The target is a Fido domain-containing protein from Cytophagales.

Target sequence: MGHYTDAPGDNLLGLTDRHLLDEAEAEGLIRAENYLYDLPEETEFTVALLLDLHRVAFGRVYEWAGHYRRSNPNVGDFLPPAFQQVPTLLYQFAEEVQHRQQSTRTEAELAALLAYAHHRFVAIHPFTNGNGRTARLLTNFLAFRYGYQEVELYQRAAGEGREVYLHAIKAGNSLDYRALEQLISTQLRLFAA

Starting minibinder sequence: MSRAYEFLKENSPEAIAGMTEEEVDAAQEEYKQEKKSNKGEVYERILDEIRSDNSSDEDAWFR

Backbone model:
């Protein structure tokens, strides 16, 4: 019985109405998106940035925001790294993203950067919850920094879009990013003039 | 220094043809300002995603 779940009744706002909680979460994600886009151009992609982003997104609603998980839940059939490894793995992740940012020169390399950043973050699973939503924000922030619109990686609702994404993420669990890179590549669009 | 300008100049020069770095920065700022709408299209998109919940145990990849 080691799984940790985010129950609706465990929030800082005392909300029991799912609709009100959903709205509070949406407001938090808007704040997080604005936080990212307002960062100075020279801001480094660091662990501190990732923790602050998660705290901005979820900190008004959930006490776990901005803190590493202390349990080892499954994500579907995937078992993320033991929680004791998360600080080291997230540091290595942030360094790898910084390194790739310095060597990304083509659209194919950008798709690879975005696939790596997205998949590696959700696979490390650093927080109790909000890992998927945070990865989405990071992916789109990186795309924005290169002049591209948001990438619509998935549809959470049941359907083909969901299944294509799940296939791509699971392939990434075996270090095969080709499907995720292809999914991203088909959706890279320059920002409007 | 604009990462978007330098990347696009190298990879999609026709997309920014005739634009200065300052003009690319302004377009990027305009895009950013459009996304900062509260209670608008961005809010509804985020809320729709939150409410697209699925009972599958694989929904954890999305949360």
């Amino acid at each position: 019985m080691g799984h940790y779940t985010d129950a609706p009744g465990d929030n800082l706002l005392g909300l029991t109405d799912r609709h009100l909680l959903d709205e509070a979460e949406a407001e938090g994600l808007i704040r997080a998106e604005n936080y990212l886009y307002d960062l100075p151009e020279e801001t480094e992609f660091t662990v501190a940035l990732l923790l602050d982003l998660h705290r901005v997104a979820f900190g008004r609603v959930y006490e776990w925001a901005g803190h590493y998980r202390r349990s080892n839940p499954n994500v579907g059939d995937f078992l993320p790294p033991a929680f004791q490894q998360v600080p080291t793995l997230l540091y290595q992740f942030a360094e790898e993203v910084q390194h790739r940012q310095q060597s990304t020169r083509t659209e194919a390399e950008l798709a690879a950067l975005l696939a790596y950043a997205h998949h590696r973050f959700v696979a490390i699973h650093p927080f109790t919850n909000g890992n998927g939503r945070t990865a989405r924000l990071l992916t789109n922030f990186l795309a924005f920094r290169y002049g591209y619109q948001e990438v619509e990686l998935y549809q959470r609702a049941a359907g083909e879009g969901r299944e294509v994404y799940l296939h791509a993420i699971k392939a990434g669990n075996s270090l095969d990013y080709r499907a995720l890179e292809q999914l991203i590549s088909t959706q890279l669009r320059l920002f409007a003039a | 220094m604009s990462r978007a300008y330098e990347f696009l100049k190298e990879n999609s020069p026709e997309a920014i043809a005739g634009m200065t770095e300052e003009e690319v920065d302004a377009a990027q700022e305009e895009y950013k300002q459009e996304k900062k709408s509260n209670k608008g299209e961005v809010y509804e998109r985020i809320l729709d995603e939150i409410r697209s919940d699925n009972s599958s145990d694989e929904d954890a990849w999305f949360r």

Every structure and binding effect below is a computed prediction, and nothing has been measured.

The first variant is L47I, in the binder's third helix, where leucine rests against target Asp22, Glu23 and Ala26. What happens to predicted binding is that it stays put. Isoleucine keeps the acidic neighbors but loses Ala26, apparently an affordable loss. The starting design remains the incumbent, the best so far and the base for the next variant.

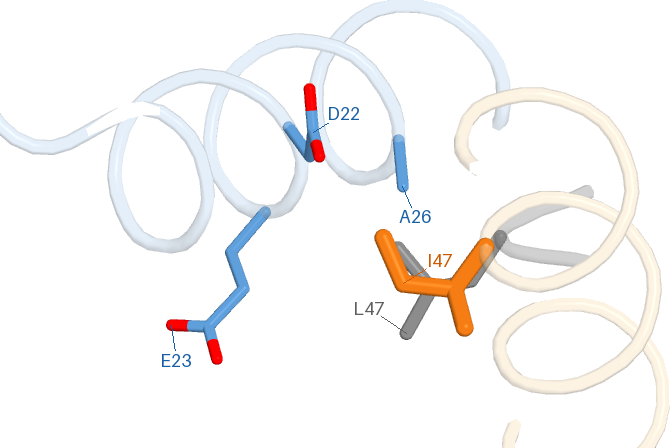
L47I beside target Asp22, Glu23 and Ala26, with the old side chain gray, the new one orange and target residues blue. Here and below, any dashes link polar atoms that lie close in one sampled model; the text goes by what most predictions agree on, which may be fewer bonds.

N54E changes a binder loop residue that only grazes target Arg156 and Arg162. The computed verdict: neutral. Glutamate could in principle pair with either arginine, but it merely brushes Arg156 and forms no salt bridge, which probably explains the lack of benefit. Asparagine stays.

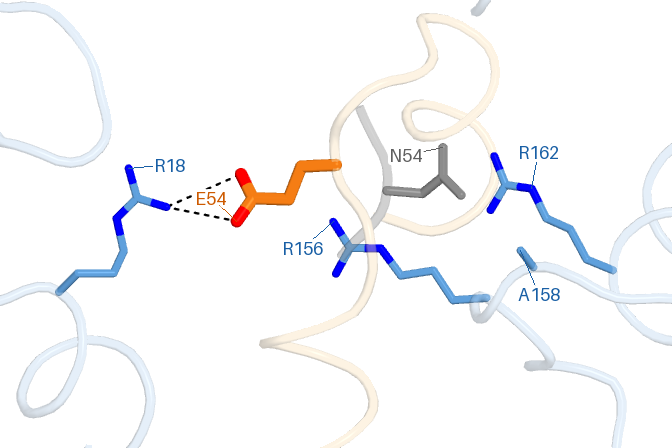
N54E near target Arg156 and Arg162.

In the binder's fourth helix, F62M replaces a ring that contacts target Tyr154, Arg156, Arg162, Tyr165 and Leu166. Under F62M, modelled affinity holds steady. Methionine keeps Tyr165 and Leu166, and its backbone hydrogen-bonds to target Arg136. A flexible hydrophobic chain seems an adequate substitute, but it is not adopted.

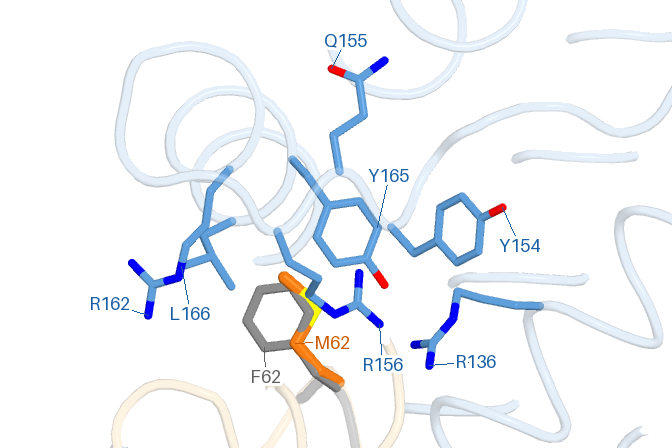
F62M among target Arg136, Tyr154, Tyr165 and Leu166.

L8M/W61V alters both ends of the binder. Leu8, in the first helix, touches target Tyr148, while Trp61, in the fourth, nestles among target Val75, Phe78, Val122, Leu166, Ile169 and Asn173. Looking at this pair, the predicted binding verdict is neutral. Methionine shifts to target Leu190, and valine hardly reaches the walls of the tryptophan's pocket. Losing so much packing would normally cost something. A new salt bridge from binder Asp53 to target Arg133 may compensate, but the contacts don't fully explain the result. The incumbent stands.

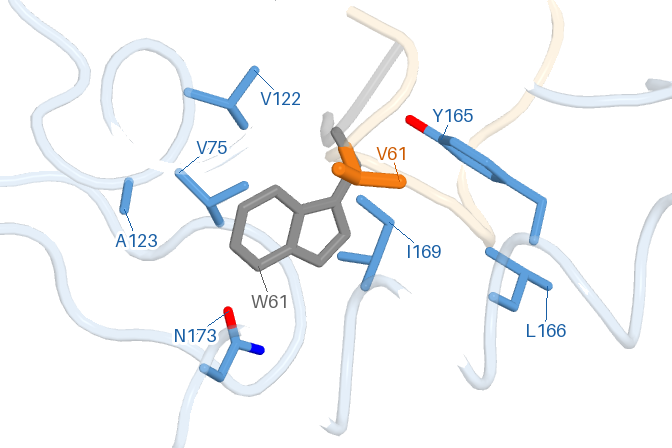
W61V amid target Val75, Val122, Leu166 and Ile169.

Next is V42R/I46F, in the binder's third helix. Val42 scarcely reaches target Glu33, and Ile46 lies against target Ala26, Leu29 and Ile30. There is reason to expect that this pair makes binding stronger. The arginine lies along target Ile30, forms a salt bridge with Glu33 and hydrogen-bonds to Asn34. The phenylalanine keeps the isoleucine's partners and extends to target Glu33 and Leu137. Charge pairing and fuller hydrophobic coverage plausibly both help, though their shares can't be separated. This variant becomes the incumbent.

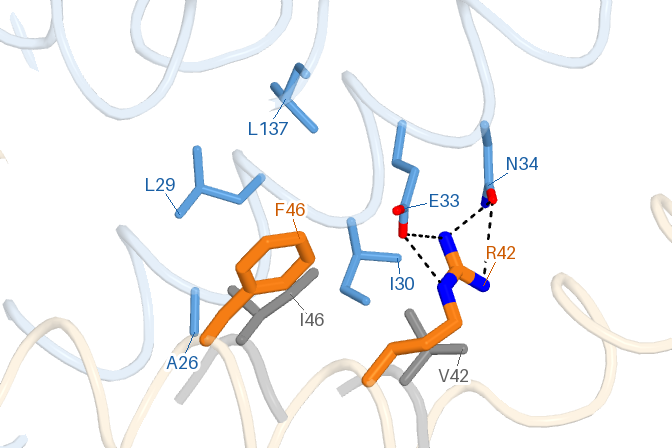
V42R/I46F facing target Leu29, Ile30, Glu33, Asn34 and Leu137.

R42Y/Y43N replaces that arginine, with its links to target Ile30, Glu33 and Asn34, along with binder Tyr43, which covers target Glu23, Ala26, Glu27 and Ile30. For this pair, predicted binding is lower. The new tyrosine makes only glancing contact, and the asparagine retains just Ile30. Losing the arginine's polar bonds, the old ring's coverage, or both is the likely cause. Neither replacement is kept.

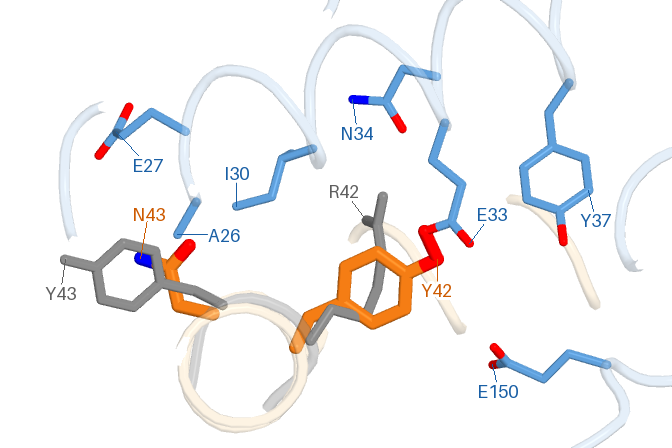
R42Y/Y43N opposite target Glu27, Ile30, Glu33 and Asn34.

Y43F removes only the hydroxyl from the same binder tyrosine, which spans the target helix from Glu23 to Ile30. What happens to computed binding is essentially nothing. Phenylalanine still covers target Glu23, Ala26 and Glu27, suggesting that the ring does the useful work. The incumbent keeps tyrosine.

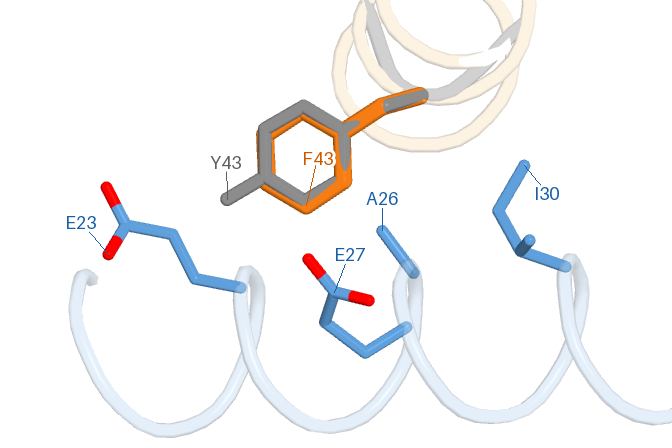
Y43F over target Glu23, Ala26, Glu27 and Ile30.

F46H puts a polar ring where binder Phe46 meets target Ala26, Leu29, Ile30, Glu33 and Leu137. The predicted verdict: neither gain nor loss. Histidine gives up Leu137 but hydrogen-bonds to Glu33, perhaps an even trade where a hydrophobic patch borders a charge. Phenylalanine stays.

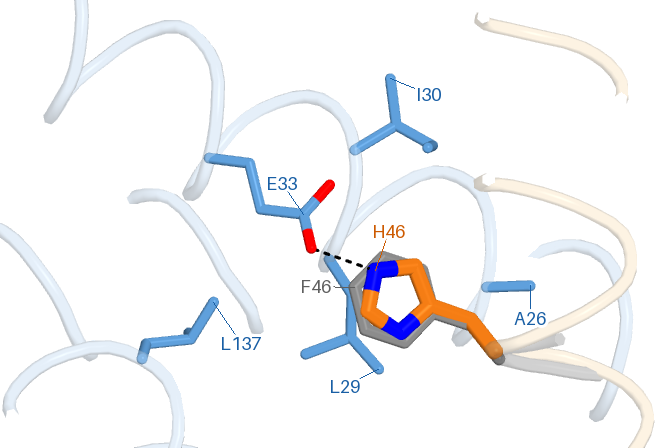
F46H with target Leu29, Ile30, Glu33 and Leu137.

E58L removes a charge from the binder's fourth helix, where glutamate touches target Leu166 and pairs with Lys170. Under E58L, expected affinity is about level. Leucine preserves the Leu166 contact without the salt bridge, so that bridge looks dispensable, although contacts also shift along the binder's third helix. The incumbent is unchanged.

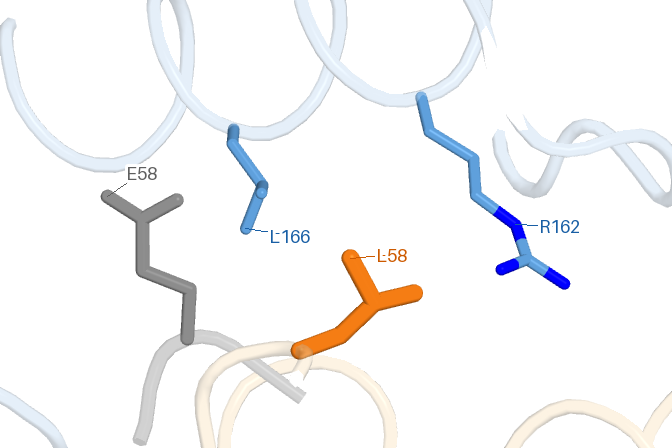
E58L near target Arg162 and Leu166, with the old binder laid onto the new pose.

Next door in the binder, D57S replaces an aspartate whose backbone hydrogen-bonds to the backbone of target Gly76. Looking at D57S, the modelled verdict is neutral. Serine makes the same bond, presumably because it needs no particular side chain. Aspartate is retained.

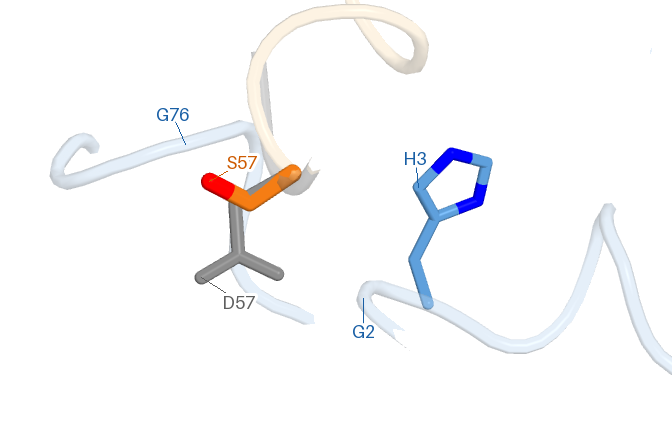
D57S near target Gly2, His3 and Gly76.

D57Y/D59W changes that same Gly76 partner together with binder Asp59, which forms salt bridges with target Arg156 and Arg162. There is reason to expect binding that is neither stronger nor weaker. Tyrosine leans on target Gly76 and hydrogen-bonds to its backbone, while tryptophan settles against target Arg162, Tyr165 and Leu166. Added packing may offset the lost charge pairs. The variant is set aside.

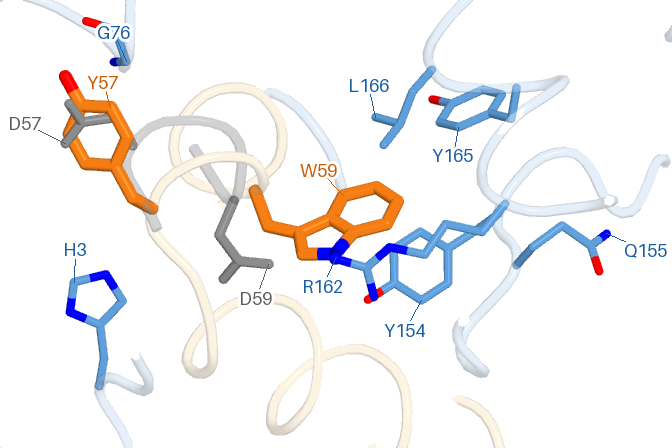
D57Y/D59W with target Gly76, Arg162, Tyr165 and Leu166.

S12H falls in the loop after the binder's first helix, where serine has no lasting contact with the target. For S12H, predicted binding is higher. Histidine hydrogen-bonds to target Glu107 and Tyr148 and rests against Glu107 and Leu190. The larger polar ring probably spans a gap that serine cannot, putting an idle position to use. It joins V42R/I46F in the new incumbent.

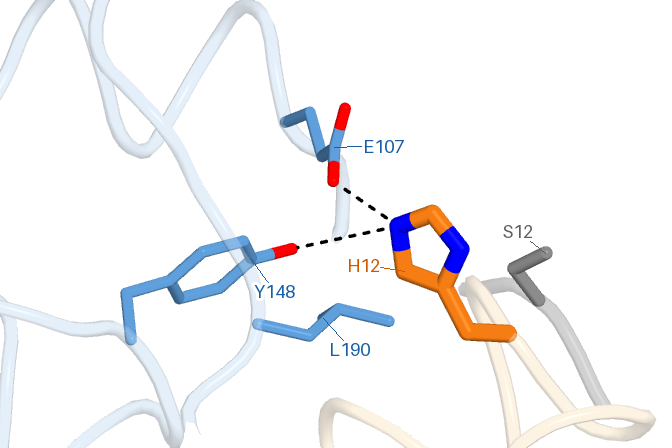
S12H beside target Glu107, Tyr148 and Leu190.

E10D shortens a side chain in the binder's first helix that just skims target Arg105. What happens to modelled binding is that it stays where it is. Aspartate makes no persistent contact, and there was probably little to lose. The incumbent keeps glutamate.

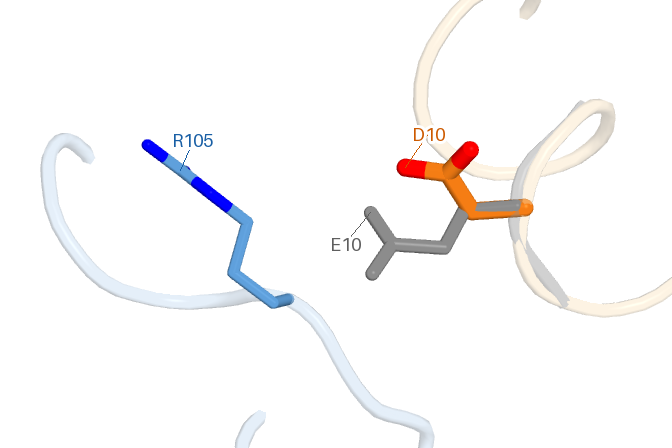
E10D near target Arg105.

In K35W/D53Q, the lysine sits in the binder's second helix, touching target Tyr37 and pairing with Glu150, while the loop aspartate only brushes target Arg156. The computed verdict: a draw. Tryptophan lies against target Glu33, Tyr37 and Glu150, and glutamine stays peripheral. Broad ring contact may stand in for the salt bridge. Neither replacement carries forward.

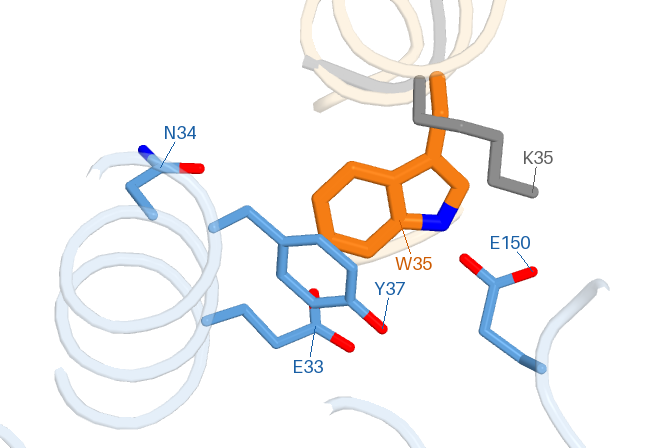
K35W among target Glu33, Asn34, Tyr37 and Glu150.

K39Y, in the binder's third helix, replaces a lysine that pairs with target Glu27 and lies along Ile30. Under K39Y, predicted affinity holds steady. Tyrosine keeps only Ile30, so this salt bridge seems to contribute little on balance. Lysine stays.

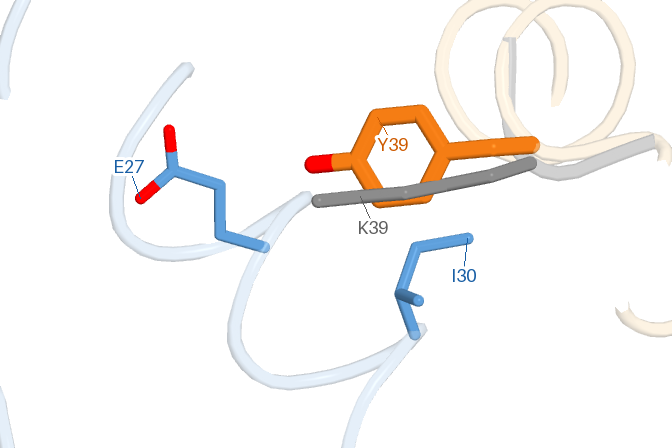
K39Y beside target Glu27 and Ile30.

Farther along that binder helix, I50L rearranges a side chain in contact with target Asp22, Glu25 and Ala26. Looking at I50L, the expected effect on binding is neutral. Leucine keeps those partners and also reaches target Arg133. Similar size and hydrophobicity probably make the two interchangeable here, and the incumbent stands.

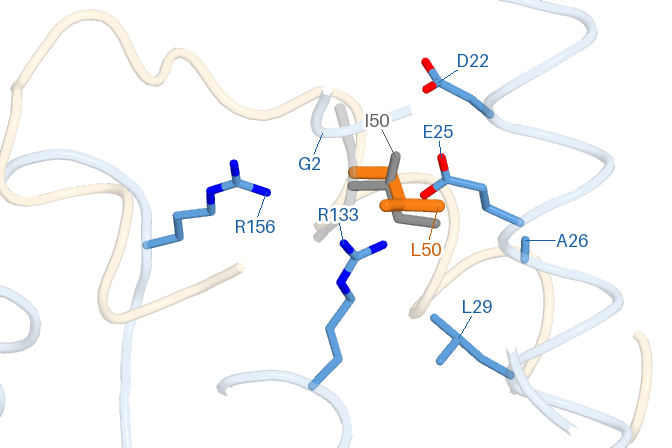
I50L with target Asp22, Glu25, Ala26 and Arg133.

K32L/K35F replaces two lysines in the binder's second helix. Lys32 contacts target Tyr37 and Phe144 and hydrogen-bonds to the Tyr37 backbone, while Lys35 touches target Tyr37 and pairs with Glu150. There is reason to expect much the same binding as before. Leucine keeps Tyr37 and Phe144, and phenylalanine meets target Glu33 and Tyr37. Nonpolar contact with these aromatics may make up for the missing polar bonds. Both lysines are retained.

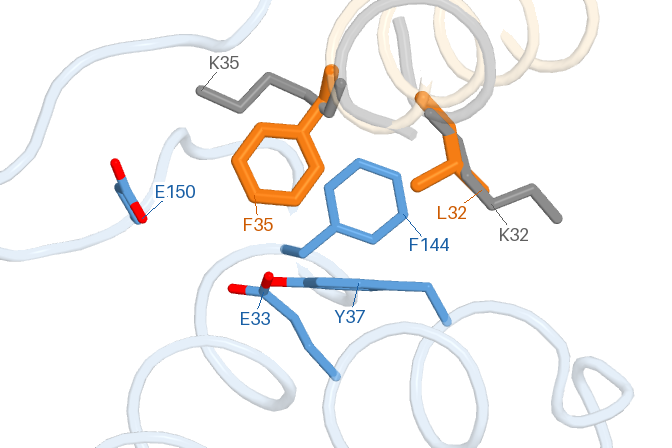
K32L/K35F against target Glu33, Tyr37, Phe144 and Glu150.

V24K/L47Y combines replacements in the binder's second and third helices. Val24 grazes target Phe191, and Leu47 sits against target Asp22, Glu23 and Ala26. For this pair, predicted binding is far lower. The lysine now rests on Phe191, while binder Leu8 and Ala27 lose contact with that ring. The tyrosine gains a hydrogen bond to target His19 but leaves Ala26. A charge may be disrupting a hydrophobic cluster, or tyrosine may be too bulky for a site that accepts leucine and isoleucine. Neither is tested alone, and both are dropped.

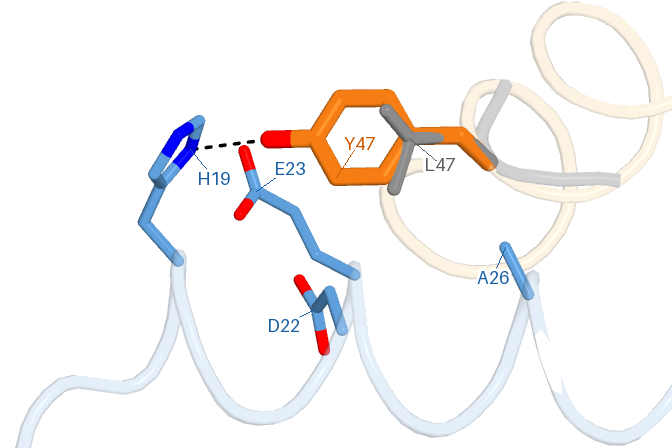
L47Y near target His19, Asp22, Glu23 and Ala26.

The best design overall carries S12H/V42R/I46F. It is predicted to bind far better than the start, and its interface is modelled with confidence.

Final sequence: MSRAYEFLKENHPEAIAGMTEEEVDAAQEEYKQEKKSNKGERYERFLDEIRSDNSSDEDAWFR

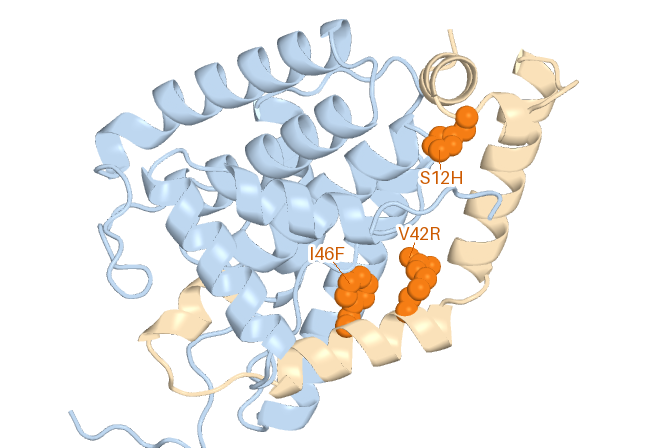
The final complex, with the target pale blue, the binder pale orange and the side chains changed by S12H/V42R/I46F as orange spheres.

The predictions favor a binder whose third helix covers the target's Ala26, Leu29 and Ile30 while pairing with the surrounding acids. That means arginine at binder position 42, facing target Glu33, together with a ring at 46, either phenylalanine or histidine. Position 43 suits tyrosine or phenylalanine, and 47 and 50 suit leucine or isoleucine. At binder position 12 they favor histidine reaching target Glu107 and Tyr148, the only gain traced to a single replacement.

Binder Phe7, Leu8 and Tyr31 supply hydrophobic contact around target Phe144, Tyr148 and Phe191. At the other end, binder Trp61 and Phe62 make broad contact near target Leu166, yet variants with smaller hydrophobic residues there fare about as well. Trading the salt bridges at binder positions 35, 39, 58 and 59 for packing brings no predicted advantage. The combinations to avoid are losing both the arginine at 42 and the ring at 43 and, above all, placing lysine at 24 together with tyrosine at 47.